Target, an Actinomycetes CdiI C-terminal domain-containing protein (possibly one domain of it): MDLIFWTVADYSRSWERALRELEASDNSTSCLISSITDPETANFIFCWPIYREGESVHVQNSIIFLDGLEEEFNPQEPWRYVEARSLVDEDGNQISEWSTTVSEVRRFRESIGGQ

Starting binder, a 126-residue nanobody: EVQLVESGGGLVQAGDSLRLSCTASGRDISGYAVAWFRQAPGKEREFVSVILPAFGPPDYADSVRGRFSISADSAKNTVYLQMNSLKPEDTAVYYCAVAPAVLFNRGQWGKGNSHWGQGTQVTVSS

Modelled complex:
Amino acid sequence: MDLIFWTVADYSRSWERALRELEASDNSTSCLISSITDPETANFIFCWPIYREGESVHVQNSIIFLDGLEEEFNPQEPWRYVEARSLVDEDGNQISEWSTTVSEVRRFRESIGGQ
Amino acid sequence: EVQLVESGGGLVQAGDSLRLSCTASGRDISGYAVAWFRQAPGKEREFVSVILPAFGPPDYADSVRGRFSISADSAKNTVYLQMNSLKPEDTAVYYCAVAPAVLFNRGQWGKGNSHWGQGTQVTVSS
Repeated sequence: MDLIFWTVADYSRSWERALRELEASDNSTSCLISSITDPETANFIFCWPIYREGESVHVQNSIIFLDGLEEEFNPQEPWRYVEARSLVDEDGNQISEWSTTVSEVRRFRESIGGQ
Repeated sequence: EVQLVESGGGLVQAGDSLRLSCTASGRDISGYAVAWFRQAPGKEREFVSVILPAFGPPDYADSVRGRFSISADSAKNTVYLQMNSLKPEDTAVYYCAVAPAVLFNRGQWGKGNSHWGQGTQVTVSS
């Protein structure tokens, strides 16, 4: 974990933006950047893809590989790099997933965003 | 200001179970990462378990994985640590702590970003 590139405030603002994106539509995808170093020198970042399906919200753990992108990585819109939800990866292994609700996400966003 | 109160500690025998509670007041814990740490006599404080009440799966130190279970009840502003198959090595003061949720995986606990309870003693006799 590294707070040199992003501070706590930077992560909190990024998460607030990502969760707001999720609340705009009943079927949407967003992404929380969980760990980022300088994108100009890093090969990847860690993230939590978030998939909304009505009132259900599903969260996974993933990596965005920066060297495979056709354009410069935009950390302001990390949801652009998230693949469609799948419970099984390309090798046939189960992808770990946990679930919550839109109500819990809204409560969380309000608790971190109202400052 | 957030205040944390741990409860549920006690003296038990090896193999017993115990459930710890951490109740917060002053703030809603749904915006935090909530963790349990423990400190045995003469040792450094060590991580036990963490949860994001709103989203995340819990995580555990290897020494307790499979035996301990962390959970949250956001309506009661409370986090629980269910401790099964207790061993004498689990004897410690158990502390509840909160930090901003974005620090869940970052290991910055104990630096000005976290708040700690007073602790509850767990003693496991052989």

The site spans helices and strands. One helical stretch of the target presents Val8, Tyr11, Ser12 and Trp15, another presents Glu104, Arg107, Phe108 and Ser111, and the strands contribute Leu32, Ser34, Trp48, Val59, Trp98 and Thr100. The nanobody starts with CDR1 near Arg107, CDR2 against the strands and Phe108, and CDR3 around Val8. Residues are numbered sequentially along each chain, without an antibody numbering scheme. All structures and binding effects here are computed, not measured. Each step is compared with the parent sequence, the best design up to that point.

The first step, F55I in CDR2, strengthens predicted binding. The binder's Phe55 lies against target Leu19, Leu32, Val105 and Phe108, with a backbone hydrogen bond to Trp98. Ile55 keeps only Phe108 of these and adds Trp48, while CDR3 gives up some contact with Val8 and Leu3. The contacts alone do not explain the gain, though a compact, branched side chain may sit more easily among these aromatic rings. The swap is carried forward.

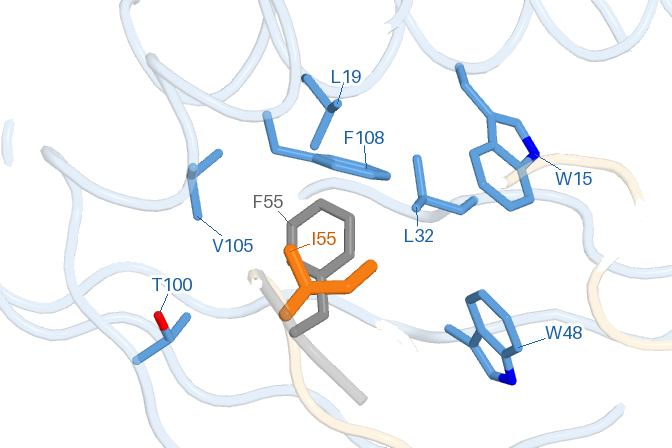
F55I near target Leu32, Trp48 and Phe108, with the old side chain in gray, the new one in orange and target residues in blue. Here and below, any dashes link polar atoms that lie close in one sampled model; the text follows the consensus of the predictions, so the two can differ.

With Q108M in CDR3, predicted affinity is essentially unchanged. Glutamine and methionine both rest on target Leu3, and the binder's Asn105 picks up a contact with Met1. A more hydrophobic side chain seems to offer little at this end of the target, so Gln108 stays.

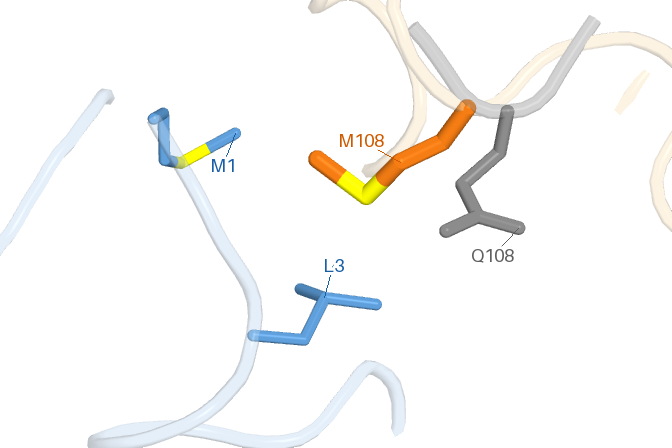
Q108M beside target Met1 and Leu3.

V102Q, also in CDR3, ranks higher. Like the valine, Gln102 nestles against target Val8, Tyr11 and Trp15, but its amide also forms a hydrogen bond to Ser12. Nearby, the binder's Ala101 gains contact with Trp15, while Leu52 loses Trp15 and Gln108 loses Leu3. The likely lesson is that a mostly hydrophobic patch can reward a polar tip if it offers that tip a partner. Gln102 joins the parent sequence.

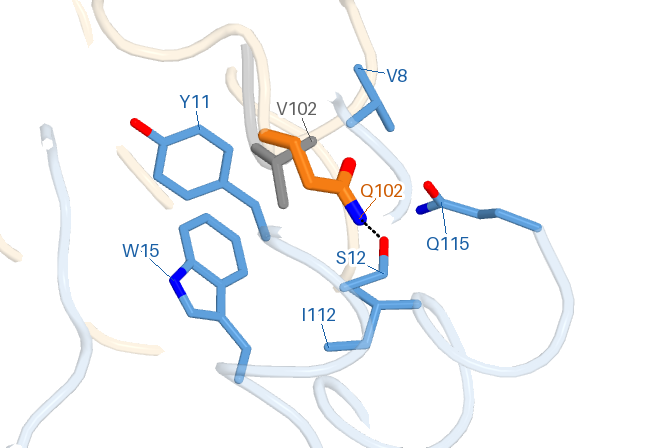
V102Q among target Val8, Tyr11, Ser12 and Trp15.

N105R ranks level with the parent sequence. The CDR3 asparagine only grazes target Ser34 and Ser35, whereas the longer arginine lies along Tyr11 and Ser35. Meanwhile the binder's Ile55 loses touch with Trp48, which may offset any benefit. Asn105 is retained.

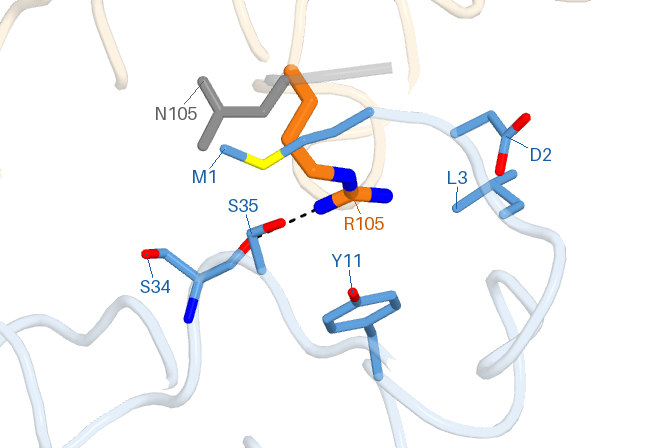
N105R near target Tyr11, Ser34 and Ser35.

F104A makes no appreciable difference to predicted binding. The ring of CDR3 Phe104 leans on target Trp48, and alanine has no consistent contact at all. The binder's Leu52 now reaches Phe108 and its Asn105 hydrogen-bonds to Ser34, so either these compensate or the ring contributes little. The parent sequence keeps Phe104.

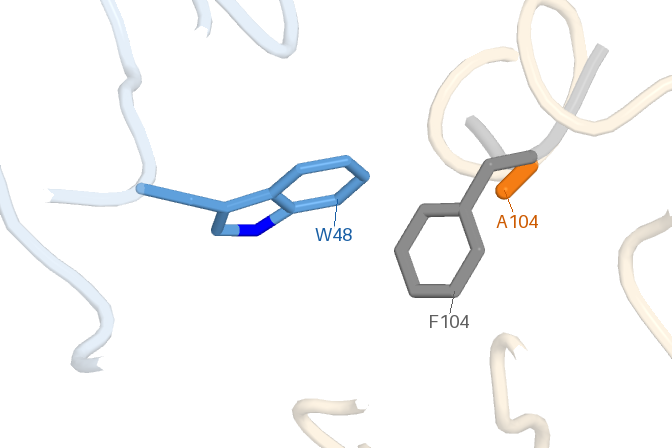
F104A next to target Trp48.

The CDR2 pair A54V/P57V is a far poorer predicted binder and is discarded. In the parent sequence, Ala54 sits against target Phe108 and makes a backbone hydrogen bond to Thr100, while Pro57 fits against Trp48, Val59 and Trp98. The variant cannot be placed reliably on the target. Valine could crowd position 54, or losing proline could loosen the loop, and this step cannot tell the two apart.

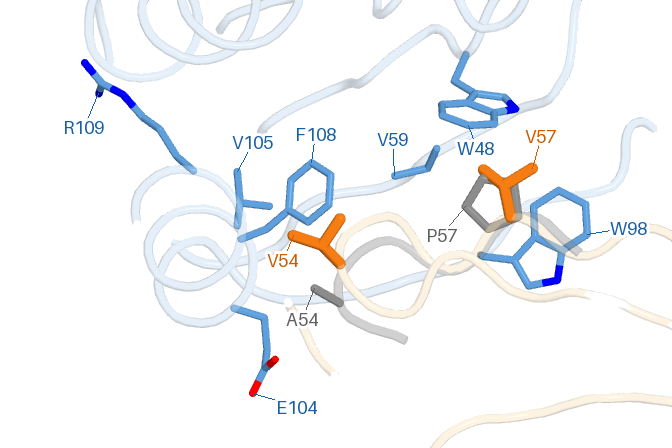
A54V/P57V overlaid on the parent's pose, with target Trp48, Val59, Trp98 and Phe108.

Predicted affinity decreases with G31T/Q102L. In CDR1, threonine makes contact with target Ser111, which glycine only brushes. In CDR3, Leu102 touches Val8, Ser12 and Trp15, but loses Tyr11 and cannot hydrogen-bond to Ser12. CDR2 shifts too: Ile51 and Pro53 engage Trp98 as Pro57 lets go of it. The missing hydrogen bond is a plausible cause, in line with V102Q, but Thr31 may share the blame. Neither swap is kept.

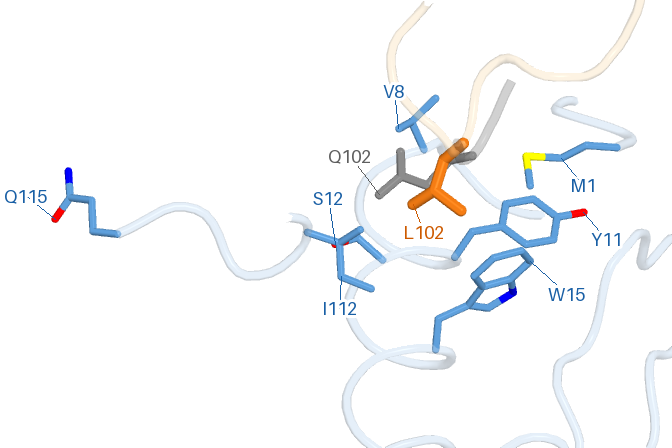
Q102L among target Val8, Tyr11, Ser12 and Trp15.

A54H/P58W ranks far lower and is set aside. Both swaps put large rings into CDR2, where Ala54 meets target Thr100 and Phe108 and Pro58 rests on Trp98. No dependable binding arrangement emerges, so there are no new contacts to inspect. Crowding is a reasonable guess at either position.

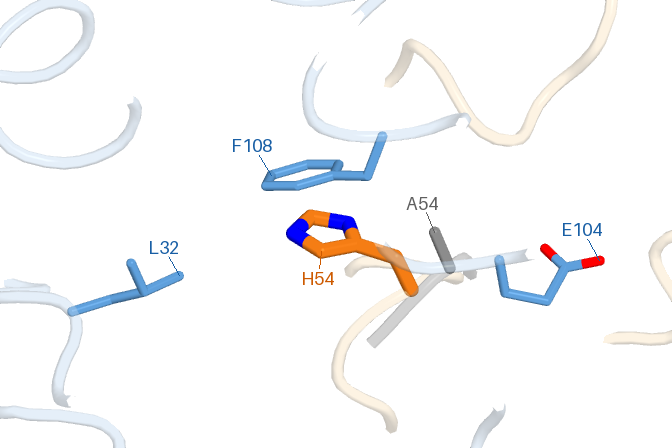
A54H overlaid on the parent's pose, near target Leu32, Glu104 and Phe108.

A54D alone is strongly disfavored by the calculation, and the complex is again too uncertain to interpret. Aspartate would bring a negative charge to the spot alanine occupies beside target Phe108, close to the acidic Glu104. Charge may matter, but the simplest reading that also covers the valine and histidine variants is that there is little room for more than a methyl group. Ala54 stays.

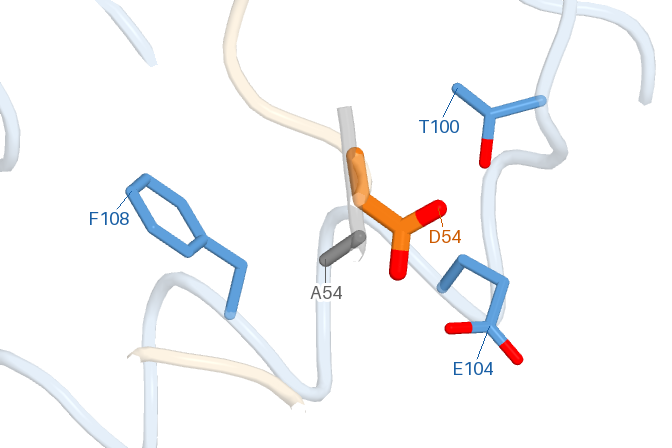
A54D overlaid on the parent's pose, near target Thr100, Glu104 and Phe108.

S30N/R106Y is a better predicted binder. In CDR1, Ser30 touches and hydrogen-bonds to target Arg107. Asn30 still lies against Arg107, but directs its hydrogen bonds to the Glu104 side chain and the backbone of Glu104 and Phe108. In CDR3, Arg106 gives up its packing and hydrogen bond with Tyr11, and the tyrosine replacing it merely skims Asp2. Elsewhere, the binder's Ile55 gains Val59 and Ala101 loses Trp15. An amide can both donate and accept hydrogen bonds, which makes Asn30 an appealing explanation, although the swaps are not tested separately. Both enter the parent sequence.

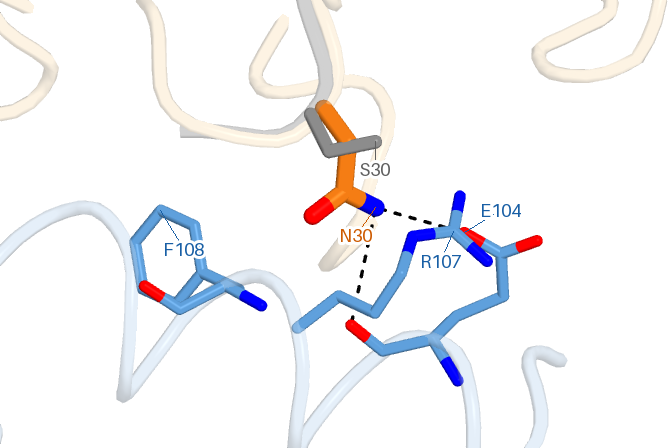
S30N against target Glu104, Arg107 and Phe108.

Predicted binding is much weaker for L52I/P57L, which is not kept. In the parent's CDR2, Leu52 touches target Trp15 and Trp48, and Pro57 touches Trp48, Val59 and Trp98. The variant has no trustworthy pose even though both replacements are hydrophobic, suggesting that shape or loop geometry matters here. As before, Pro57 changes alongside another residue, so its own role remains uncertain.

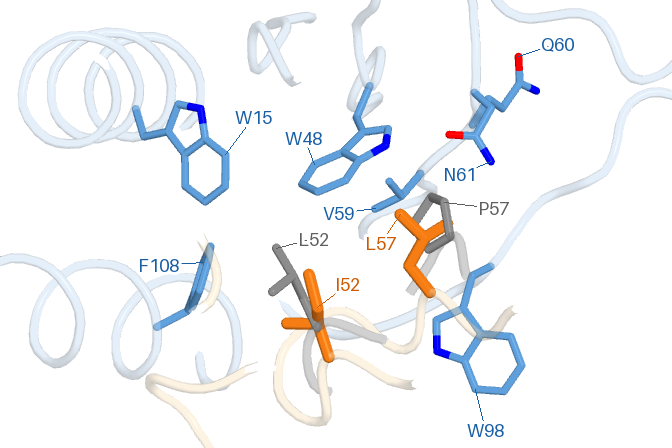
L52I/P57L with target Trp15, Trp48, Val59 and Trp98.

N30P ranks lower. Proline preserves the binder's contact with target Arg107, but the hydrogen bonds to Glu104 and Phe108 disappear. This single swap supports the idea that Asn30's polar interactions help, though proline may also constrain the CDR1 backbone. Asn30 remains.

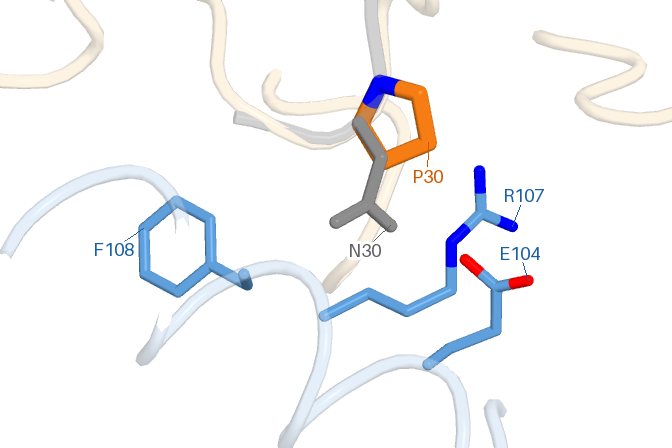
N30P beside target Glu104, Arg107 and Phe108.

With Y32R/L103V, predicted affinity decreases sharply, and the pair is dropped. The binder's Tyr32 in CDR1 has only a glancing contact with target Gln115, as does Leu103 in CDR3 with Leu3 and Val8. The variant's position on the target is unresolved, and such light contacts do not account for the loss. One or both residues may help hold the loops in shape.

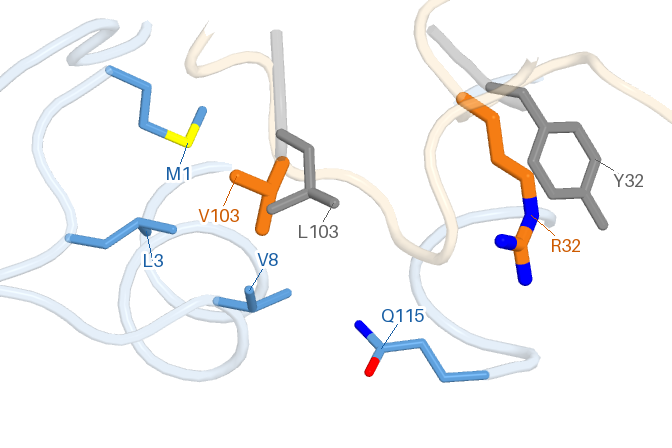
Y32R/L103V near target Leu3, Val8 and Gln115.

The calculation heavily disfavors G56W/Q102D, so neither swap is adopted. The binder's Gly56, at the edge of target Trp98, becomes a bulky residue with less backbone freedom. Gln102 becomes shorter and charged, which could put Ser12 out of reach and leave a carboxylate against Val8 and Trp15. Either could be harmful, and there is no credible model of the complex to check.

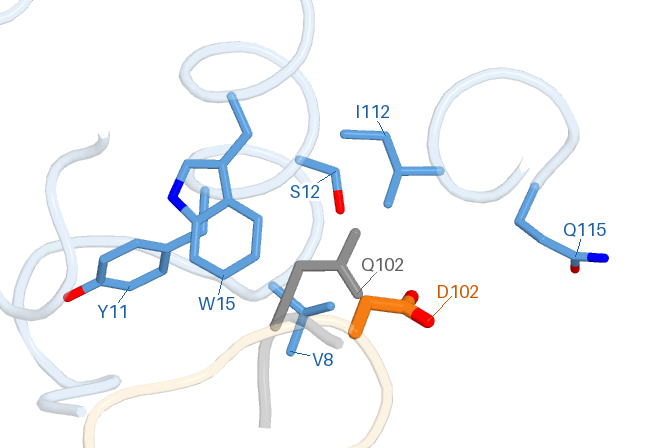
Q102D among target Val8, Tyr11, Ser12 and Trp15.

P58W on its own ranks far lower and is not retained. Tryptophan trades the proline's contact with target Trp98 for Ser34 and Trp48, and the binder's Phe104 gains Met1 and Trp15. However, neighboring Pro57 comes away from Trp48 and Val59, so the large ring appears to displace a useful part of CDR2. This swap may also have been enough to undermine A54H/P58W.

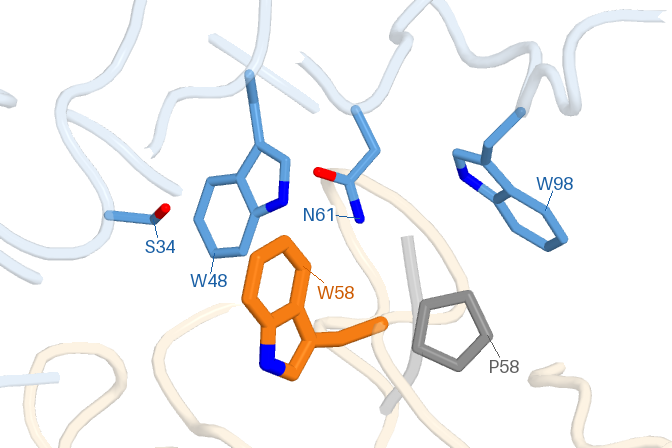
P58W near target Ser34, Trp48 and Trp98.

The best design overall carries S30N/F55I/V102Q/R106Y. It ranks far higher than the starting nanobody, and its interface is predicted with confidence.

Its sequence is: EVQLVESGGGLVQAGDSLRLSCTASGRDINGYAVAWFRQAPGKEREFVSVILPAIGPPDYADSVRGRFSISADSAKNTVYLQMNSLKPEDTAVYYCAVAPAQLFNYGQWGKGNSHWGQGTQVTVSS

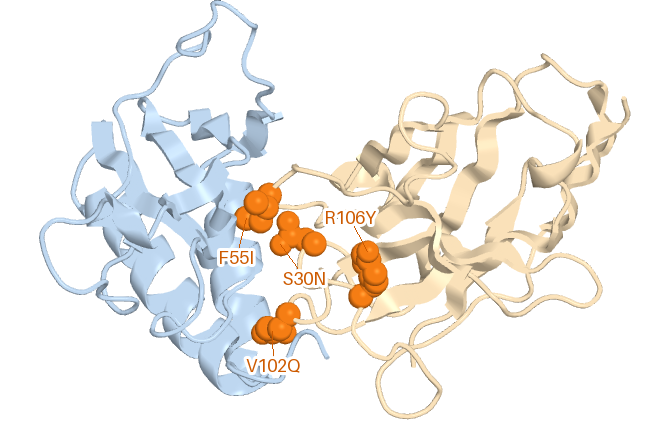
The final complex, with the target in pale blue, the binder in pale orange and the side chains that differ from the start as orange spheres.

For this target, the predictions favor a compact, hydrophobic CDR2 flanked by well-placed polar groups. In CDR2, that means a small alanine at 54 by target Thr100 and Phe108, and isoleucine over phenylalanine at 55, against Leu32, Val59 and Phe108. Leu52, Pro57 and Pro58 complete the fit to the target's tryptophans, with only Pro58 tested alone. In CDR1, the favored design has an amide at 30 to hydrogen-bond with Glu104 and Phe108, beside an untested salt bridge from Asp28 to Arg107. In CDR3, glutamine at 102 is preferred, covering Val8, Tyr11 and Trp15 while reaching Ser12. Binder positions 104, 105 and 108 tolerate the swaps tried without predicted gain.

The calculations argue against aspartate, and probably added bulk, at 54, against tryptophan at 58 and against proline at 30. Paired swaps also suggest caution in replacing Pro57 or Gln102, or even lightly contacting residues such as Tyr32, Gly56 and Leu103.